Helical Minibinder Variants Against the UPF0122 Protein GX834_04245

The target was the UPF0122 protein GX834_04245 from a Clostridiaceae bacterium, and the binder was a minibinder of 75 residues. Every structure and every outcome below was computed by a prediction model; none has been tested at the bench.

Target sequence: MNEMIDPESKHLHICTLLDFYGSLLNDKQREMMTLFYYEDLSLFEISQIKNVSRQAVNSGVHRAVLKLEEFDRELNLVEIFSRNEVLKARLEGAIARSSWPEVEQVLSDWQEVEEPGKGIER

Starting design: SELEKAISSNEVLSKIIKILLKLVKKYRSKGISKEEIRETKKKLIEEIKKNLNNEEKRIALDIVHMLADALLKAQ

The starting design laid two of its helices, helix 1 and helix 3, against a helical surface of the target. The early part of helix 1 met the target's L24, L75 and L77 through binder residues E2, L3 and A6. Further along, I17, L20, L21 and V24 lay against target L107 and its neighbors, while R28 formed a salt bridge with target E104. In helix 3, E55 and I59 met target F81, and D62 paired with target K88. Binder residues Y27, L67, A70 and L71 gathered around target W100. This was the first working design, and each variant was compared with the working design of its moment.

1. The first variant was E11P/K18E/I59L/A70V. Looking at these four changes together, the predicted binding verdict was strongly unfavorable, and the working design stayed as it was. K18 had rested on target Q111, I59 on F81, E85 and W110, and A70 on W100, whereas E11 had no steady contact. The model could not place the variant reliably, so none of the new contacts can be read. One possible cause is E11P, because proline lacks the backbone hydrogen that a helix normally uses, but the four changes were never separated.

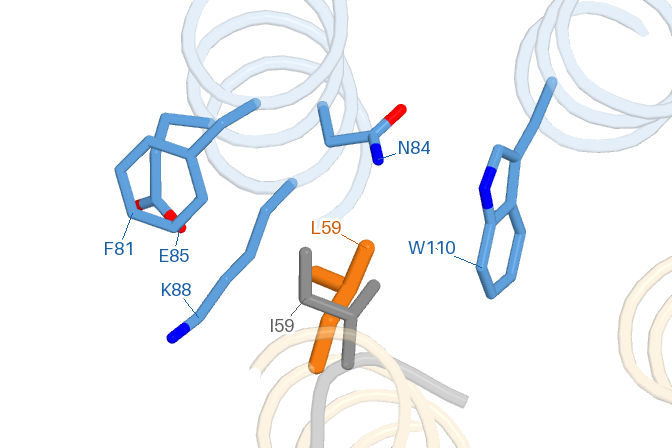
Close-up of I59L, with the old side chain in gray, the new one in orange and target residues F81, N84, E85, K88 and W110 in blue. Each close-up shows one of several predicted models, with close polar atoms joined by dashes; the text counts only contacts that most of the models share.

2. Next came E2N/S14A/Y27F/I63V. With these changes installed, the binder was predicted to prove an equivalent binder, and none was carried forward. N2 made only a slight contact with target S23, where E2 had met L24. A14 kept the contact with E114, F27 kept W100, and V63 kept K88, L91 and W110. Elsewhere, A74 gained W100, while L20 lost L107 and D62 lost its packing against K88. Phenylalanine probably served at position 27 because it retains the aromatic ring that faces W100, giving up only the hydroxyl.

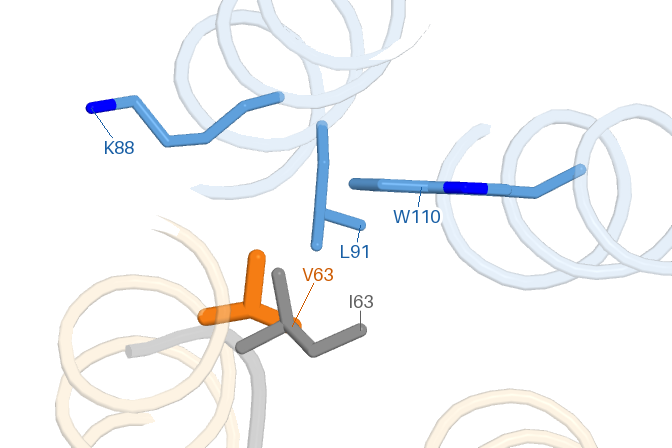
Close-up of I63V beside target residues K88, L91 and W110.

3. The third variant was E4D/L20E/L21M/I59A. Placed in the working design, these changes were predicted to shift binding to the target very unfavorably, and they were set aside. L20 had packed against target L107, L21 against E104, L107 and S108, and I59 against F81, E85 and W110; E4 had touched nothing steadily. No trustworthy arrangement emerged for the variant. L20E may have contributed, since it put a negative charge where a leucine had met another leucine, though the loss belongs to the set as a whole.

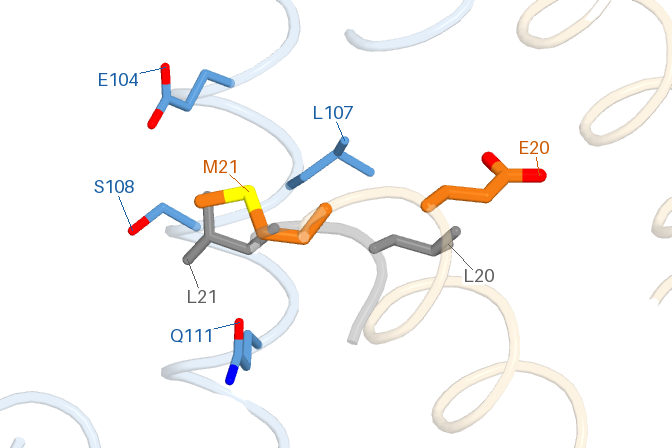
Close-up of L21M and L20E near target residues E104, L107, S108 and Q111.

4. Variant L20Y/L21E/R28K/L67F, scored against the target, gave a large predicted loss in affinity, and the working design was retained. Before the changes, L20 and L21 covered target L107, with L21 also touching E104 and S108. R28 held its salt bridge to E104, and L67 lay on I95 and W100. The variant's pose was too uncertain to show what replaced these contacts. L21E is a plausible contributor, as it brought a second negative charge close to target E104.

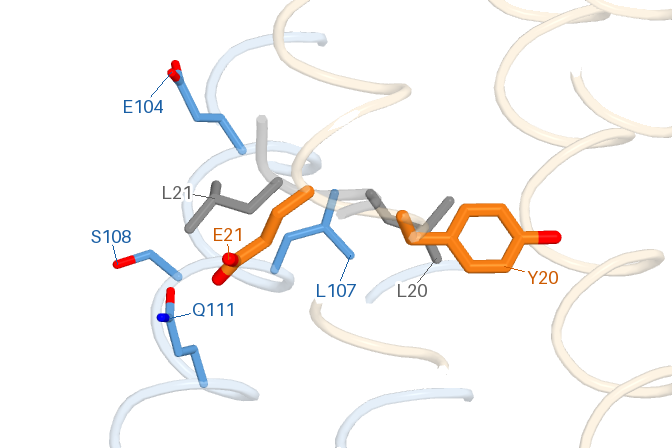
Close-up of L21E and L20Y near target residues E104, L107, S108 and Q111.

5. The next variant combined S14T, E56D, L67A and A74K. Upon these changes, the complex was predicted to form about as readily as before, and the working design was kept. T14 held the contact with target E114 and added a hydrogen bond to W110. D56 formed a salt bridge with K88, in place of E56's light touches on I80 and N84. A67 kept W100 but lost I95, and K74 lost the slight contact that A74 had made with W100. The binder also shifted on the target, bringing L3 to D19 and F20 and A6 to F81, while L3 left L75, I17 left Q111 and L20 left L107. The new polar contacts may have offset the smaller side chain at position 67.

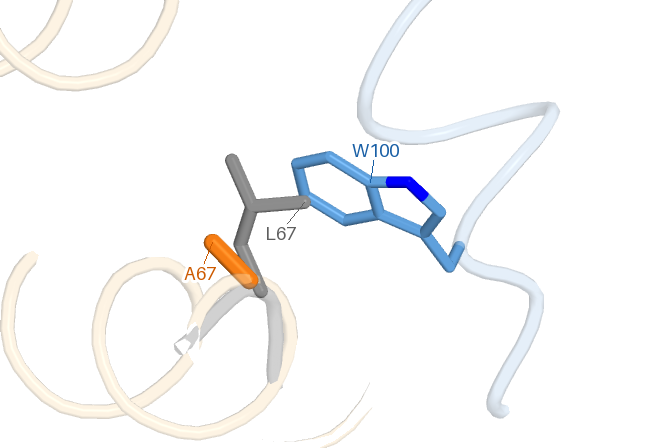
Close-up of L67A at target residue W100, with the old binder laid onto the new pose.

6. N10A/E55D/A70L followed. In the presence of these changes, binding to the target appeared diminished in the prediction, and they were not adopted. A10 kept a faint contact with target E114 but lost the one with I80, and D55 still met F81. L70 touched I95 as well as W100. Around it, V24 gained W100, and L67 moved from W100 to L91 and L107, while R28 lost its packing on E104 and L20 lost L107. The larger leucine at position 70 may have crowded its neighbors near W100, although the contacts alone do not explain the loss.

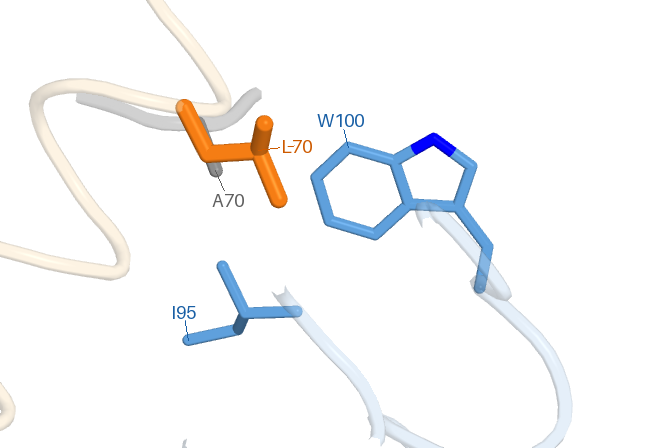
Close-up of A70L at target residues I95 and W100.

7. The seventh variant was K25Y/E56R/L67W. Looking at this combination, the predicted binding verdict was unfavorable by a wide margin, so the working design did not change. K25 had lain against target E104, E56 had lightly touched I80 and N84, and L67 had met I95 and W100. The variant had no dependable pose from which to read new contacts. Tryptophan is much bulkier than leucine, so L67W may have overfilled its site, but the other two changes could have mattered as much.

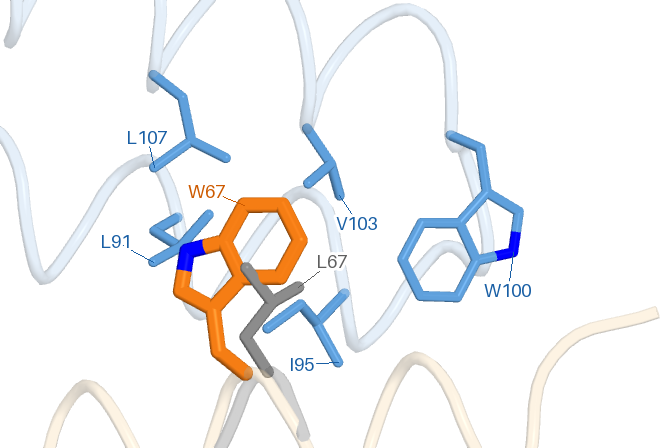
Close-up of L67W among target residues L91, I95, W100, V103 and L107, with the variant laid onto the earlier design's pose.

8. Then came L21F/A70E/L71H. With these changes installed, the binder was predicted to prove a far inferior binder, and all three were dropped. L21 had packed against target E104, L107 and S108, while A70 and L71 had both rested on W100. The prediction did not settle on a position for the variant. A70E is one possible culprit, since it put a charged group where a small nonpolar side chain had met an aromatic ring.

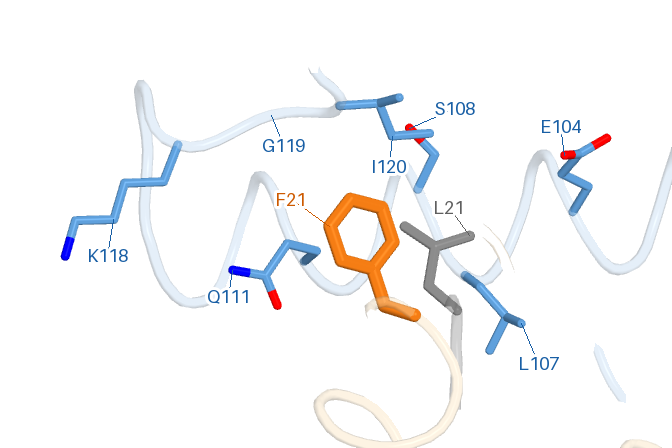
Close-up of L21F near target residues E104, L107, S108 and Q111.

9. The ninth variant was L13M/S14A/L21H. Placed in the working design, these changes were predicted to leave binding to the target about where it was, and none was kept. M13 packed on target E114, where L13 had only brushed N84, W110 and E114, and A14 preserved the contact with E114. H21 kept E104, L107 and S108 and added a hydrogen bond to Q111, while L20 lost L107. Histidine plausibly suited this spot because its ring can cover L107 while its polar nitrogens can engage a neighbor such as Q111.

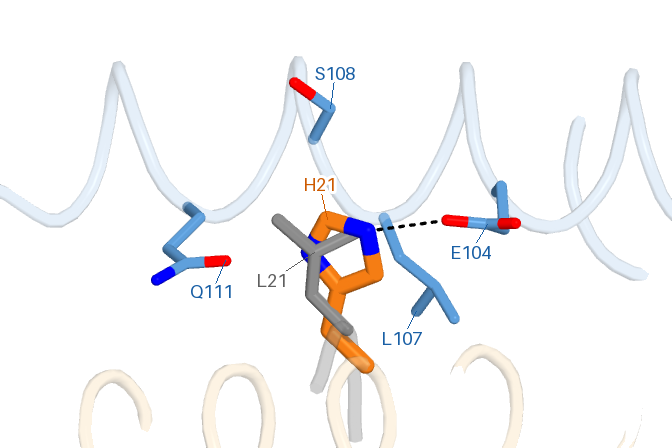
Close-up of L21H with target residues E104, L107, S108 and Q111.

10. Variant K25E/L67Q/A74G, scored against the target, gave a large predicted loss in affinity. The working design again stood. K25 had packed on target E104, L67 on I95 and W100, and A74 only lightly on W100. The new contacts were unreadable for want of a reliable pose. K25E probably hurt, since it set a negative charge against the negative E104, but its share cannot be separated from that of L67Q or A74G.

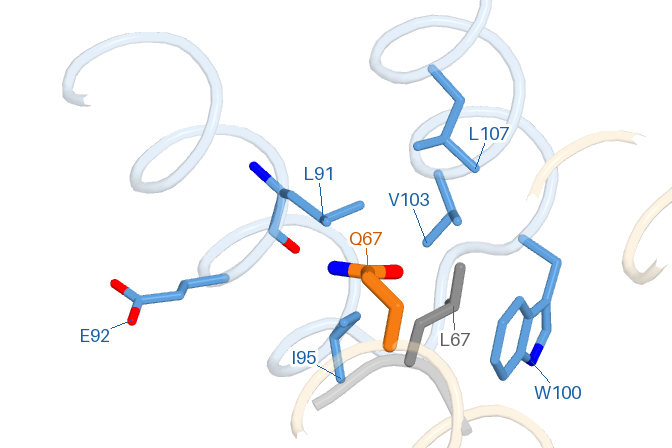
Close-up of L67Q among target residues L91, E92, I95, W100, V103 and L107, with the variant laid onto the earlier design's pose.

11. The next set was Y27V/E56I/M66R/L71Y. Upon these changes, the complex was predicted to form much less readily, and the set was discarded. Y27 and L71 had both packed on target W100, M66 on E92, and E56 weakly on I80 and N84. The model offered no clear view of the altered interface. Y27V took away the aromatic ring facing W100, which may have contributed; phenylalanine, which keeps the ring, had appeared in an equivalent variant.

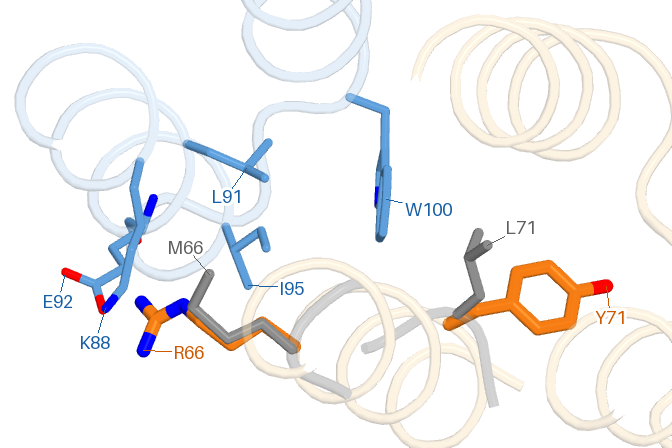
Close-up of M66R and L71Y near target residues K88, L91, E92, I95 and W100, with the variant laid onto the earlier design's pose.

12. L21H/Y27F/I59F was then examined. In the presence of these changes, predicted binding to the target appeared essentially unaffected, and the working design was left alone. H21 held target E104, L107 and S108, and both packed on and hydrogen-bonded to Q111. F27 stayed on W100. F59 gave up F81 but reached N84 and K88 while keeping E85 and W110. L3 gained L24 and A74 gained W100, whereas I17 lost Q111, L20 lost L107 and V24 lost E104. These gains and losses may roughly have balanced.

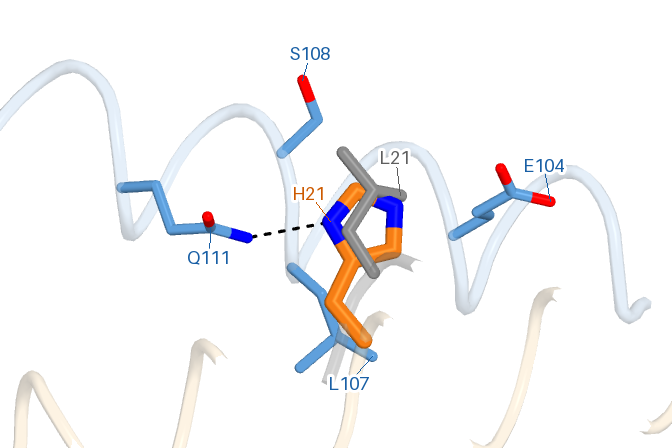
Close-up of L21H with target residues E104, L107, S108 and Q111, from the variant that also carried Y27F and I59F.

13. The following variant joined N10P, L21H, Y27F and R28M. Looking at these changes, the predicted binding verdict was neutral, and nothing was carried forward. P10 packed on target L77 in place of slight contacts with I80 and E114. H21 hydrogen-bonded to both E104 and Q111, and F27 kept W100. M28 lost the salt bridge to E104 yet still lay on W100, P101 and E104. L3 exchanged L75 for L24, V24 and A74 gained W100, and I17 and L20 lost Q111 and L107. The added hydrogen bond to E104 may have helped to make up for the missing salt bridge.

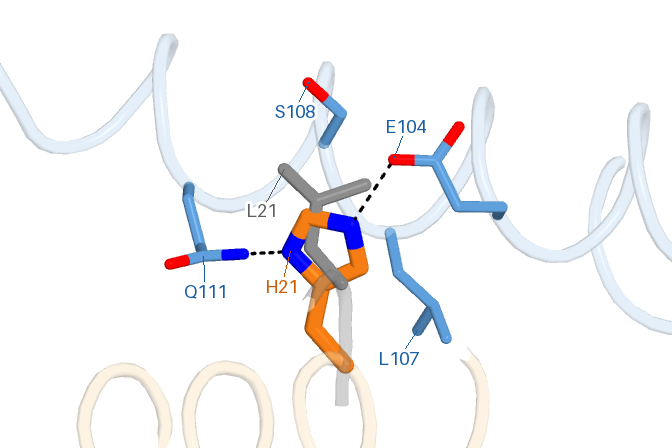
Close-up of L21H with target residues E104, L107, S108 and Q111, from the variant that also carried N10P, Y27F and R28M.

14. L20A/R28F/E55D/A70I came next. With these changes installed, the binder was predicted to prove a much inferior binder, and the working design remained in place. L20 had met target L107, E55 had met F81, and A70 had met W100. R28 had packed on W100, P101 and E104 and formed its salt bridge. No replacement contacts could be assigned with confidence. R28F removed the positive charge, but so had R28M in an equivalent variant, so that loss alone does not account for the result.

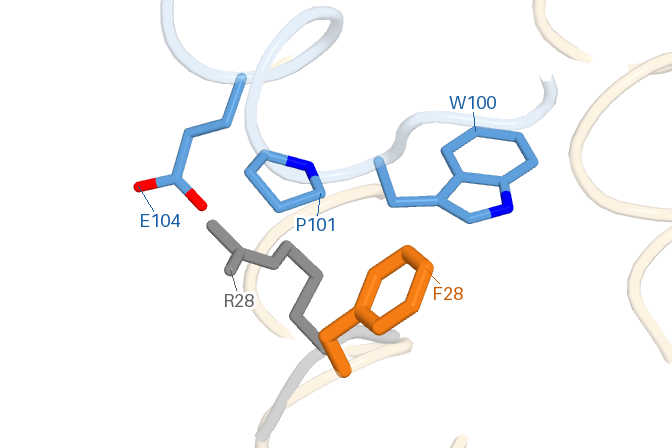
Close-up of R28F near target residues W100, P101 and E104, with the variant laid onto the earlier design's pose.

15. The variant L13A/I17L/R28E/D62S was tried on the same design. Placed there, these changes were predicted to shift binding to the target very unfavorably, and they were rejected. L13 had made light contacts with target N84, W110 and E114, and I17 had packed on L107, W110 and Q111. R28 and D62 had supplied salt bridges to E104 and K88. The variant's position on the target was left unresolved. R28E probably contributed, because it replaced attraction to E104 with repulsion between like charges.

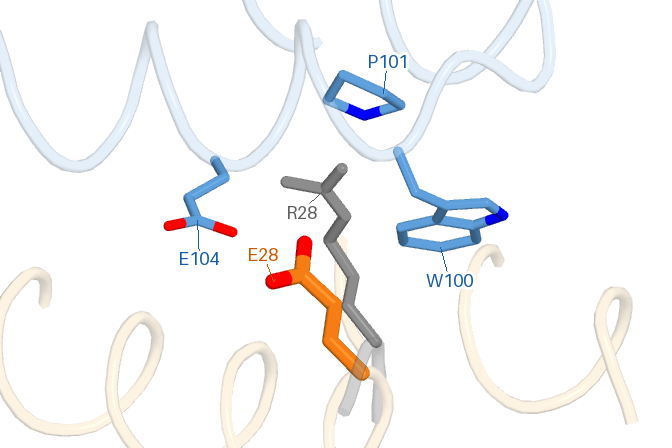
Close-up of R28E near target residues W100, P101 and E104, with the variant laid onto the earlier design's pose.

16. Variant E2N/A6L/E55P, scored against the target, gave a plain predicted gain in affinity. All three changes were carried forward into a new working design. N2 hydrogen-bonded to the backbone of target S23, where E2 had packed on L24. L6 packed on L24, whereas A6 had met L77. P55 touched D19, F20 and F81, where E55 had reached only F81. Nearby, N54 gained F20, and E56 gained F20 and F81. The larger nonpolar surface at positions 6 and 55 plausibly suited this greasy part of the target, though no variant isolated any one change.

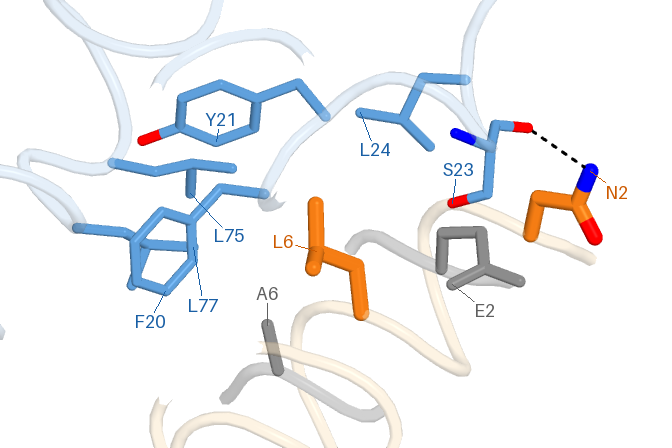
Close-up of A6L and E2N near target residues F20, Y21, S23, L24, L75 and L77.

17. L13M/L21H/E56M/I59F was built on that new working design. Upon these changes, the complex was predicted to form more readily, a plain improvement, and all four were carried forward. M13 kept light contacts with target N84, W110 and E114. H21 held E104, L107, S108 and Q111 and added a hydrogen bond to Q111. M56 stayed on F20 and F81 without E56's hydrogen bond to N84, and F59 kept F81, N84, E85, K88 and W110. N10 gained I80, I17 gained L107 and M66 gained L91, while N2 lost its hydrogen bond to S23, I17 lost Q111 and L20 lost L107. Methionine at 56 may have suited the nonpolar surroundings better than a charged glutamate, but the gain belongs to the set.

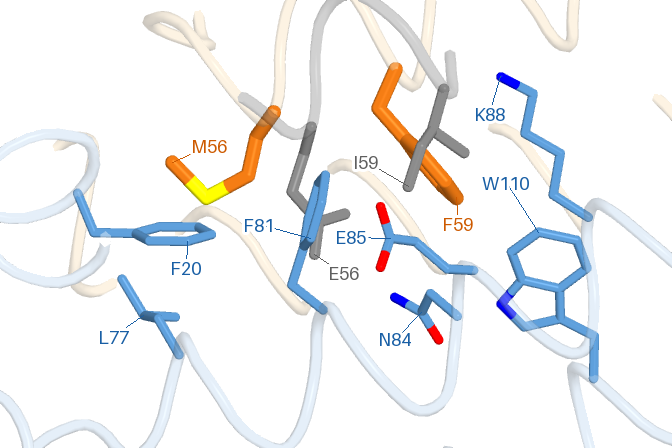
Close-up of I59F and E56M near target residues F20, L77, F81, N84, E85, K88 and W110.

The last working design was also the best overall, and it was predicted to bind far better than the starting design. It carried E2N, A6L, L13M, L21H, E55P, E56M and I59F.

Final design: SNLEKLISSNEVMSKIIKILHKLVKKYRSKGISKEEIRETKKKLIEEIKKNLNNPMKRFALDIVHMLADALLKAQ

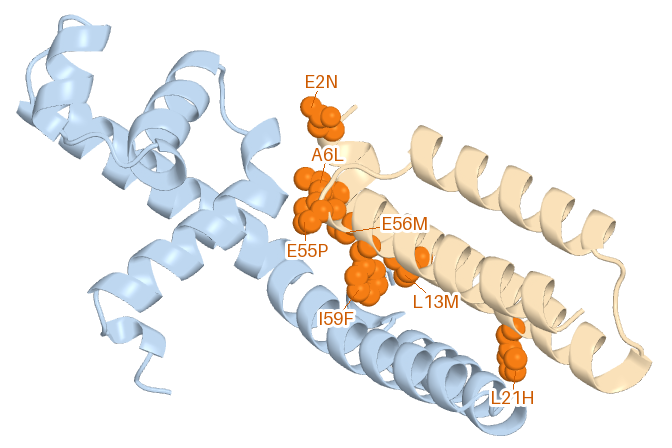
The whole final complex, with the target in pale blue, the binder in pale orange and the side chains that differ from the start shown as orange spheres.

What this target wants from a binder, as far as the predictions show, is two helices with nonpolar side chains along the contact and a few well-placed polar ones. At the end near target F20, L24, L77 and F81, they favored leucine at binder position 6, proline at 55 and methionine at 56, with asparagine at 2. These arrived in combinations, so their separate worth is unknown.

In the middle, histidine at 21 was the best supported replacement. It hydrogen-bonded to target Q111 in every variant that carried it, three equivalent and one improved. Methionine, glutamate and phenylalanine there appeared only in sets with large losses. Phenylalanine at 59 was accepted beside E85, K88 and W110, while leucine and alanine appeared only in failing sets.

Around target W100, the predictions favor an aromatic residue at 27, a small alanine at 70 and leucines at 67 and 71. Alanine at 67 was tolerated once, but phenylalanine, tryptophan and glutamine came with large losses. Every replacement at 70, whether larger or charged, came with a loss.

For charge, the safest reading is to keep lysine at 25 and arginine at 28 facing target E104, and aspartate at 62 facing K88. Methionine at 28 was tolerated once, alongside histidine at 21. Negative charges at 21, 25 or 28, close to E104, are best avoided, although each was tested only in company with other changes.